# Swapping side chains on a minibinder against UPF0122 protein DCP51_01130

A tyrosine on the target, UPF0122 protein DCP51_01130 from Bacillota, met the starting binder in two ways: it lay against a binder arginine, and its backbone took a hydrogen bond from a binder lysine. No assay stands behind this account, as all structures and effects on binding were predicted by a model.

Target sequence: MDDKRAVICKLIDFYAGVLSTRQREVLELYYYEDFSLAEIAENLGITRQGVRDNIKHGEEALFDFEDKLGLIKKNVFISETAHRIIELTDNEKIKELASEIIVSCS

Starting minibinder, 70 residues: SLAELNAKLAKAARQSSATPEGQEALRAFKDMKREAKGPLTVEQLEAFYAKYREVLGKNFGYVLEHFKRQ

The two are predicted to dock like this:
């Protein structure tokens, strides 16, 4: 549960914009806000089965996008590389550019 | 914007939640947000980051400093 929740939250953070509106709403309530299936169903005016279907299909889409696009993987690489650049130089302009890269990944 | 800064700290907390320490940080952040009537202030975000920086990682520190320079 805890490991899966952390993984899904990260996927939502990166990919929510490519989900359907309903999938995004359901996943955010479930994973970000810790609503129960019943609470989500009441909040959105749909059935509990509709909530379960949106979670299932939304999760599948999230994993598929990361498998195909690798945005999380790329973000980690870019951020780590920027940190290494900061460690390797005393040049304040270079450190500022690398910190801007870190901010953009954050 | 202050709203974006809040969202980035929320993101950092969620991304750190695989460990028990990260889950505590996330829970504490959610509790603080629930009690607030609007976005957390810069001072509140700084205090939270100072308390949980070991768990949250270095990236938000750069975000916070970038924001303060604006």
């Amino acid at each position: 549960m805890d490991d899966k929740r952390a993984v899904i939250c990260k996927l939502i953070d990166f990919y929510a914009g490519v989900l359907s509106t309903r999938q995004r709403e359901v996943l955010e309530l479930y994973y970000y806000e810790d609503f129960s299936l019943a609470e989500i169903a009441e909040n959105l005016g749909i059935t509990r089965q509709g909530v379960r279907d949106n979670i299932k299909h939304g999760e599948e889409a999230l994993f598929d996008f990361e498998d195909k696009l690798g945005l999380i993987k790329k973000n980690v690489f870019i951020s780590e590389t920027a940190h290494r650049i900061i460690e390797l130089t005393d040049n304040e302009k270079i450190k500022e550019l690398a910190s801007e890269i870190i901010v953009s990944c954050s | 914007s202050l709203a974006e800064l809040n969202a980035k700290l929320a993101k950092a907390a969620r991304q750190s939640s695989a460990t028990p320490e990260g889950q505590e940080a996330l829970r504490a952040f959610k509790d603080m947000k629930r009690e607030a009537k609007g976005p957390l202030t810069v001072e509140q975000l700084e205090a939270f980051y100072a308390k949980y920086r070991e768990v949250l990682g270095k990236n938000f520190g750069y975000v916070l400093e970038h924001f303060k320079r604006q």

Binder helices 1 and 2 faced target Y32, D13 and D34, while helix 4 lay along target H83, I102 and V103. Each trial made swaps in the current lead, the best design up to that point, and was compared with it.

Trial 1. With N59Q+R69H in the binder, predicted affinity fell sharply. On helix 4, N59 had hydrogen-bonded to target S79 and H83 and rested against target I102, while R69 formed a salt bridge with target E96. Glutamine may have overreached and histidine fallen short, but the variant could not be placed reliably on the target.

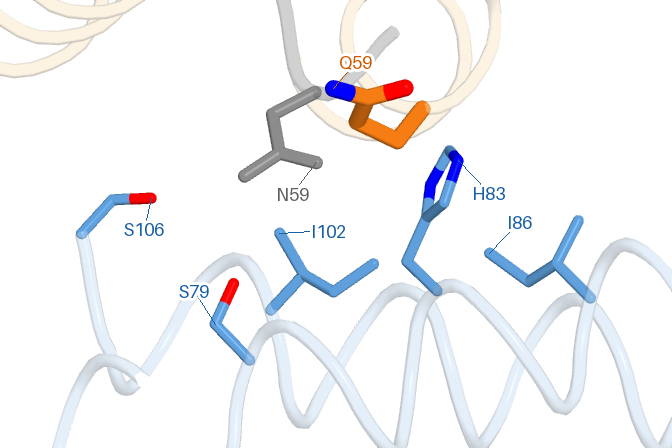
N59Q, with the old side chain in gray, the new one in orange, and target residues including S79, H83 and I102 in blue. These views use one predicted model apiece and draw its polar contacts as dashes; the text counts only contacts that most of the models share.

Trial 2. Variant R14E+N59Y, modelled against the target, showed a large loss in affinity. R14, on helix 1, had lain against target C9 and Y32 and paired with target D13. No dependable pose emerged, though glutamate would plausibly repel that aspartate, and tyrosine could crowd the space N59 had occupied.

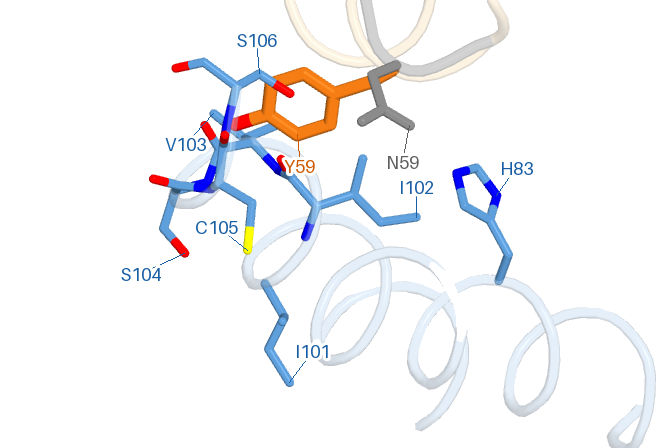
N59Y laid onto the earlier design's pose, near target H83, I102 and S106.

Trial 3. In the predictions, K30R+E35R appeared neutral, and the current lead stayed. On helix 2, arginine preserved K30's salt bridge to target D34, but gave up the hydrogen bond to target Y32's backbone and approached the likewise positive target R5. Binder position 35 had no stable contact either way.

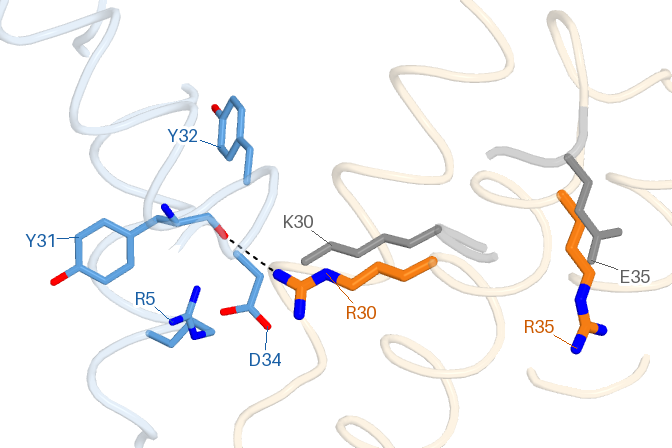
K30R+E35R, shown with target R5, Y32 and D34.

Trial 4. K30E+R69V seemed to hurt predicted binding badly. Both swaps removed positive partners of target acids, D34 and E96 respectively, and glutamate substituted a negative charge. Poorer charge matching was a likely cause, although the binder's placement was too uncertain to show it.

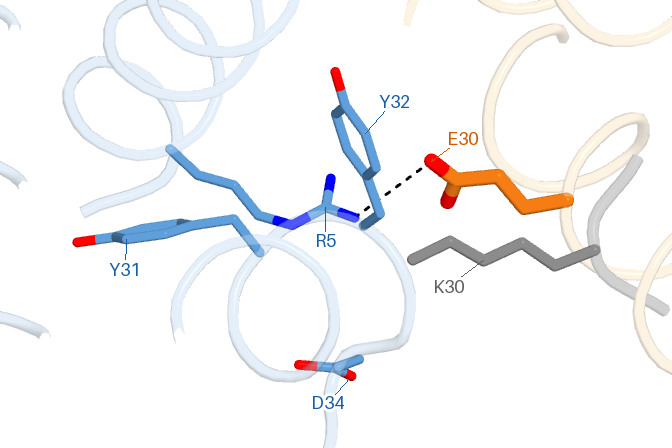
K30E beside target R5, Y32 and D34.

Trial 5. After K30W+Y62F+V63Y, the binder was expected to hold the target far more loosely than the current lead did. Position 30 lost its charge; Y62, which had nestled among target H83, I86, S99 and I102, lost its hydroxyl; and the compact V63 against target V103 became a large ring. Without a trustworthy pose, the blame could not be divided.

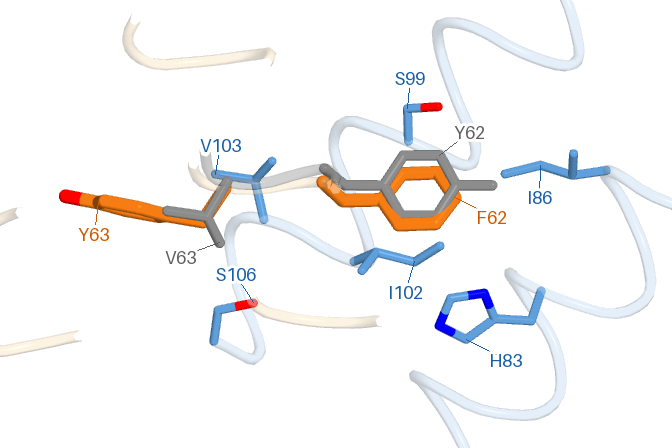
Y62F+V63Y with target H83, I86, I102 and V103.

Trial 6. When the binder carried A7E+N59D, its predicted affinity rose, and this became the current lead. D59 retained the hydrogen bonds to target S79 and H83 and the contact with target I102. Aspartate matches asparagine's size, and its charge may have strengthened those bonds. E7, on helix 1, made no lasting contact, but its contribution was not separated out.

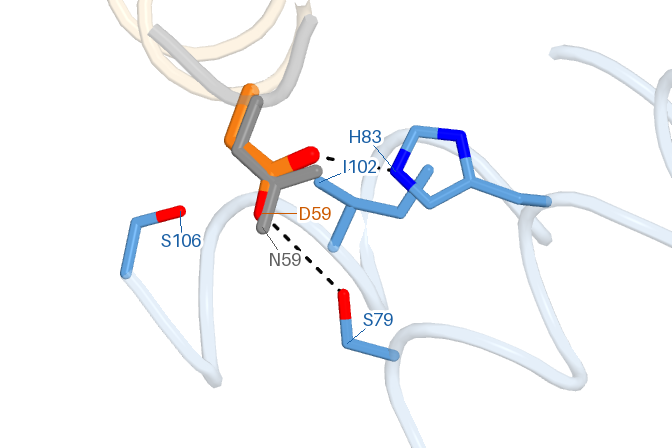
N59D beside target S79, H83 and I102.

Trial 7. Variant A18H+K30N+H66L came back with a loss in computed affinity. The short, neutral N30 no longer engaged target Y32 or D34, perhaps the main cost. L66 leaned on target V103 as histidine had, and loop position 18 still only brushed the target. Binder Y62 also lost contact with target H83.

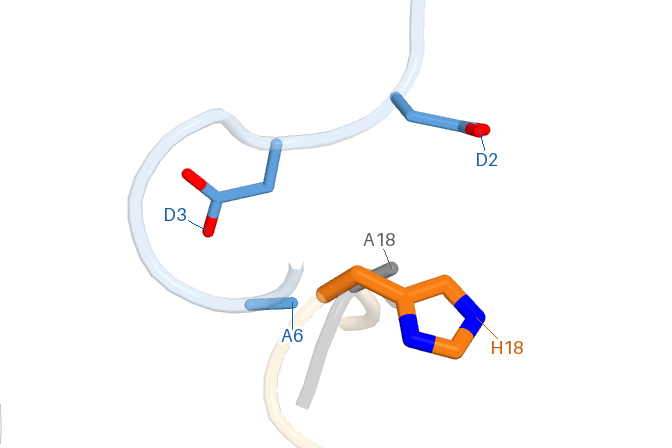
A18H near target D2, D3 and A6.

Trial 8. According to the model, R14V+V63H severely compromised binding. Valine lacked R14's reach and its charge for target D13, while histidine put a polar ring where V63 had met the hydrophobic target V103. Either could have mattered, and no clear binding arrangement was found.

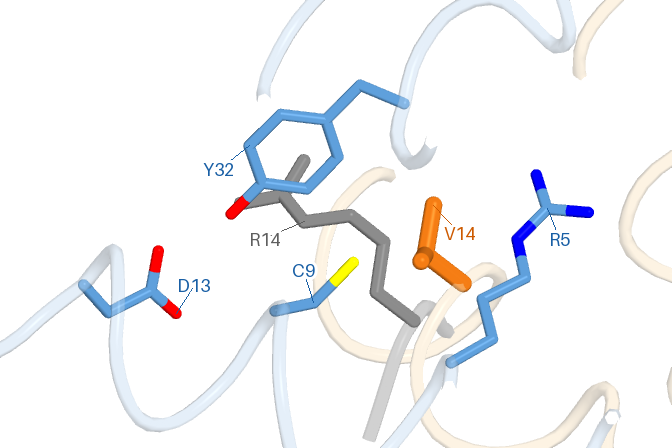
R14V with target C9, D13 and Y32.

Trial 9. Q15A+A25V seemed to help predicted binding, and both swaps were carried forward. Alanine dropped Q15's contact with target K10 and its hydrogen bond to target D13, while position 25 stayed out of the interface. Binder Q23 settled against target D2, and binder E7 neared the like-charged target D13. These contacts did not readily explain the gain; alanine may have steadied helix 1.

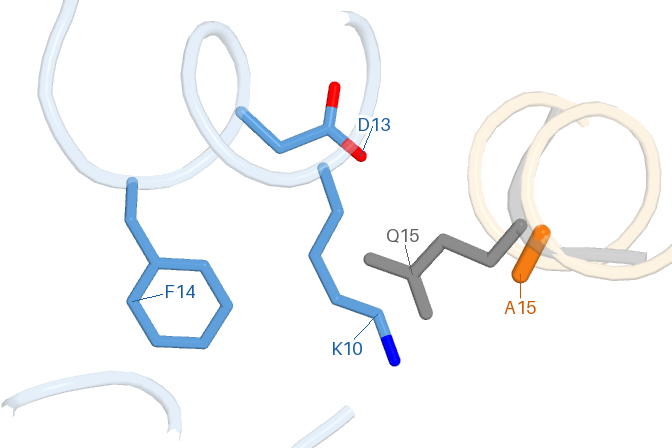
Q15A near target K10, D13 and F14.

Trial 10. After K11Y+D59V+V63Y, the modelled grip was much looser than the current lead's, with no reliable pose. K11 had only grazed target D13. Valine could not reproduce D59's hydrogen bond to target H83, and tyrosine at binder position 63 may have been too bulky beside target V103.

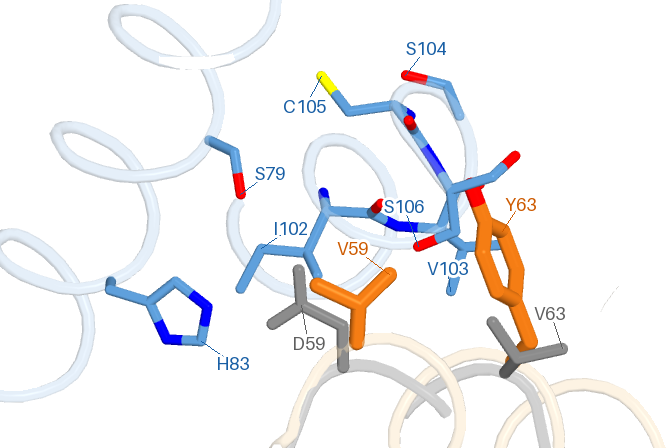
D59V+V63Y laid onto the earlier design's pose, with target S79, H83, I102 and V103.

Trial 11. With R14L+S17K, expected affinity dropped steeply. Leucine could not form R14's salt bridge with target D13, whereas loop residue S17 had merely skimmed target D2 and A6. That made the arginine the likelier loss, though the variant's own contacts were unresolved.

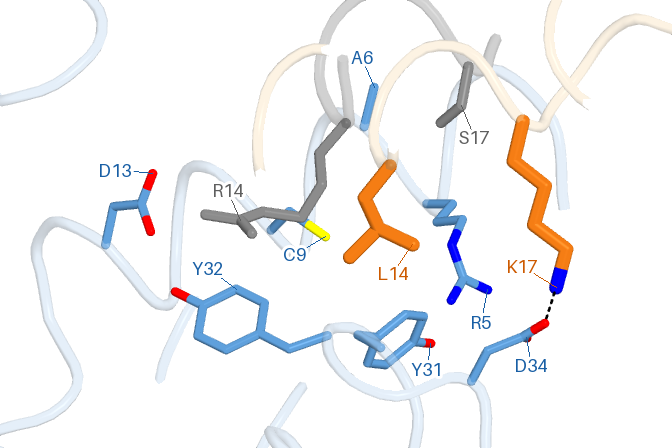
R14L+S17K with target A6, C9, D13 and Y32.

Trial 12. Variant S16Q+D31R+F67Y showed a gain in predicted affinity and became the current lead. In the loop, Q16 came into light contact with target A6; positions 31 and 67 had no consistent target partner before or after. Binder K8 now rested on target S106 and binder A18's backbone hydrogen-bonded to target D3, while binder Q23 let go of target D2. The benefit may have been indirect, through shifted seating or added positive charge near an acidic surface.

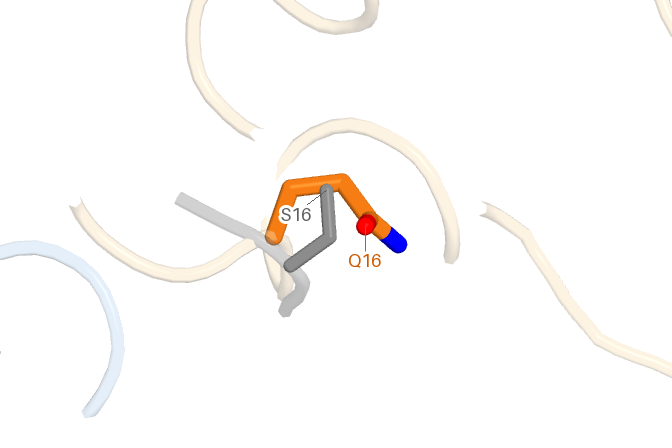
S16Q, with no target residue near enough to draw.

Trial 13. By the model's estimate, R14N+S17W+H66F greatly weakened binding, and the pose was left in doubt. Asparagine was probably a poor substitute for the long, charged R14 at target C9, D13 and Y32. The other swaps added bulk where S17 had brushed target D3 and H66 had met target V103.

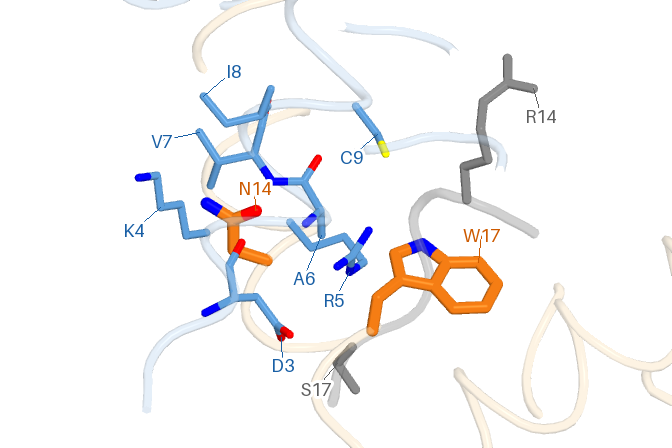
R14N+S17W laid onto the earlier design's pose, near target D3, A6 and C9.

Trial 14. A12L+K30R looked very damaging to predicted binding. L12 gave helix 1 a new contact with target S106, but binder K8 stopped resting there, and binder A18 lost its bond to target D3. R30 kept the bond to target Y32's backbone, yet lay against target E33 instead of pairing with target D34. Since K30R had been tolerated in trial 3, leucine may have disturbed the fit.

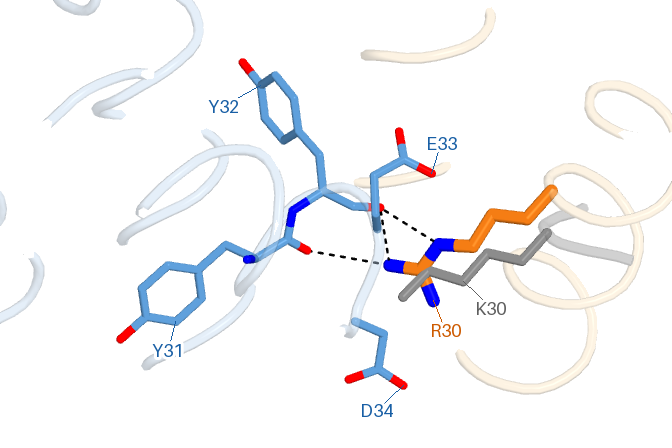
K30R beside target Y32, E33 and D34.

Trial 15. After R14L+D59N+R69K, the binder was predicted to hold on far less tightly than the current lead. L14 still touched target C9 and Y32 but lacked the salt bridge to target D13, which binder K11 took up. The shorter K69 did not engage target E96, and binder K8 lost its bond to target V103's backbone. N59 hydrogen-bonded to target S79 and H83, but without aspartate's charge. Preserved packing apparently could not offset these changes.

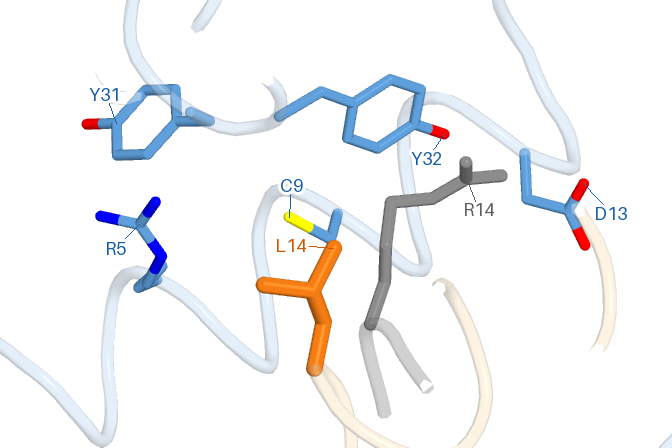
R14L with target C9, D13 and Y32.

Trial 16. Once the binder carried V63W+H66L, computed affinity plunged. Both original side chains had pressed against target V103, and no convincing pose remained. Leucine at position 66 had kept that contact in trial 7, so tryptophan's bulk was the stronger suspect.

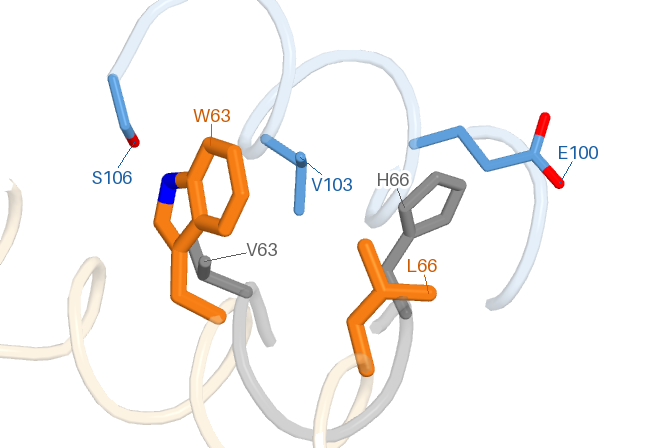
V63W+H66L near target E100, V103 and S106.

Trial 17. Variant Q16G+K51R+E65D registered a loss in modelled affinity. Glycine removed Q16's faint contact with target A6 and may have loosened the loop; the other swaps, on helices 3 and 4, stayed clear of the target. Binder K8 lost its bond to target V103 and its packing against target S106, although binder K58 and D59 regained contact with target H83 and S79, respectively.

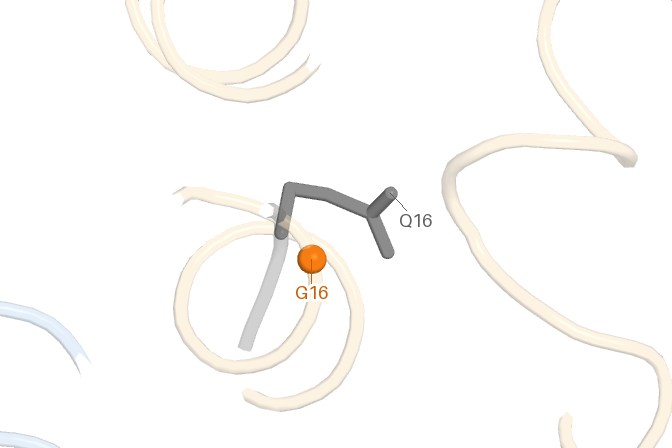
Q16G, with no target residue close enough to appear.

The best design came from trial 12, with predicted binding far better than the start's. It carried A7E+Q15A+S16Q+A25V+D31R+N59D+F67Y.

Final sequence: SLAELNEKLAKAARAQSATPEGQEVLRAFKRMKREAKGPLTVEQLEAFYAKYREVLGKDFGYVLEHYKRQ

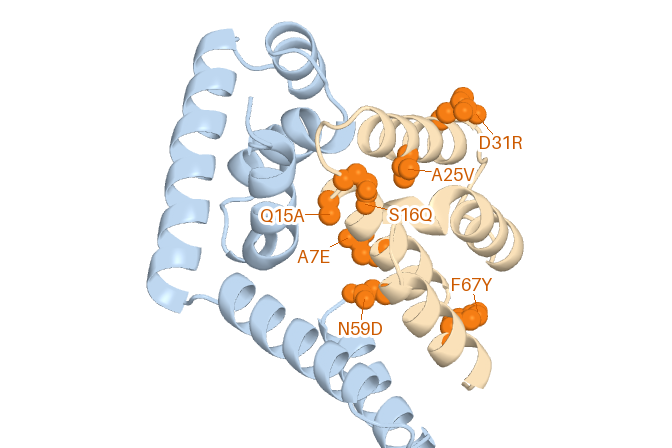
The final complex, with the target in pale blue, the binder in pale orange and side chains that differ from the start as orange spheres.

The predictions favored long, positive binder side chains opposite the target's acids: R14 at target D13, also lying against target C9 and Y32; K30 at target D34; and R69 at target E96. Hydrogen bonds from binder K8 to the backbone of target V103 and S106, and from binder A18's backbone to target D3, accompanied them.

On helix 4, they favored a short hydrogen-bond acceptor, D59, at target H83; an aromatic Y62 against target I86, S99 and I102; and a compact V63, alongside H66, on target V103.

They disfavored removing the positive charge at binder positions 14, 30 or 69, making 59 larger or nonpolar, and putting a ring at 63. Because swaps always came in groups, each of these preferences remained an inference.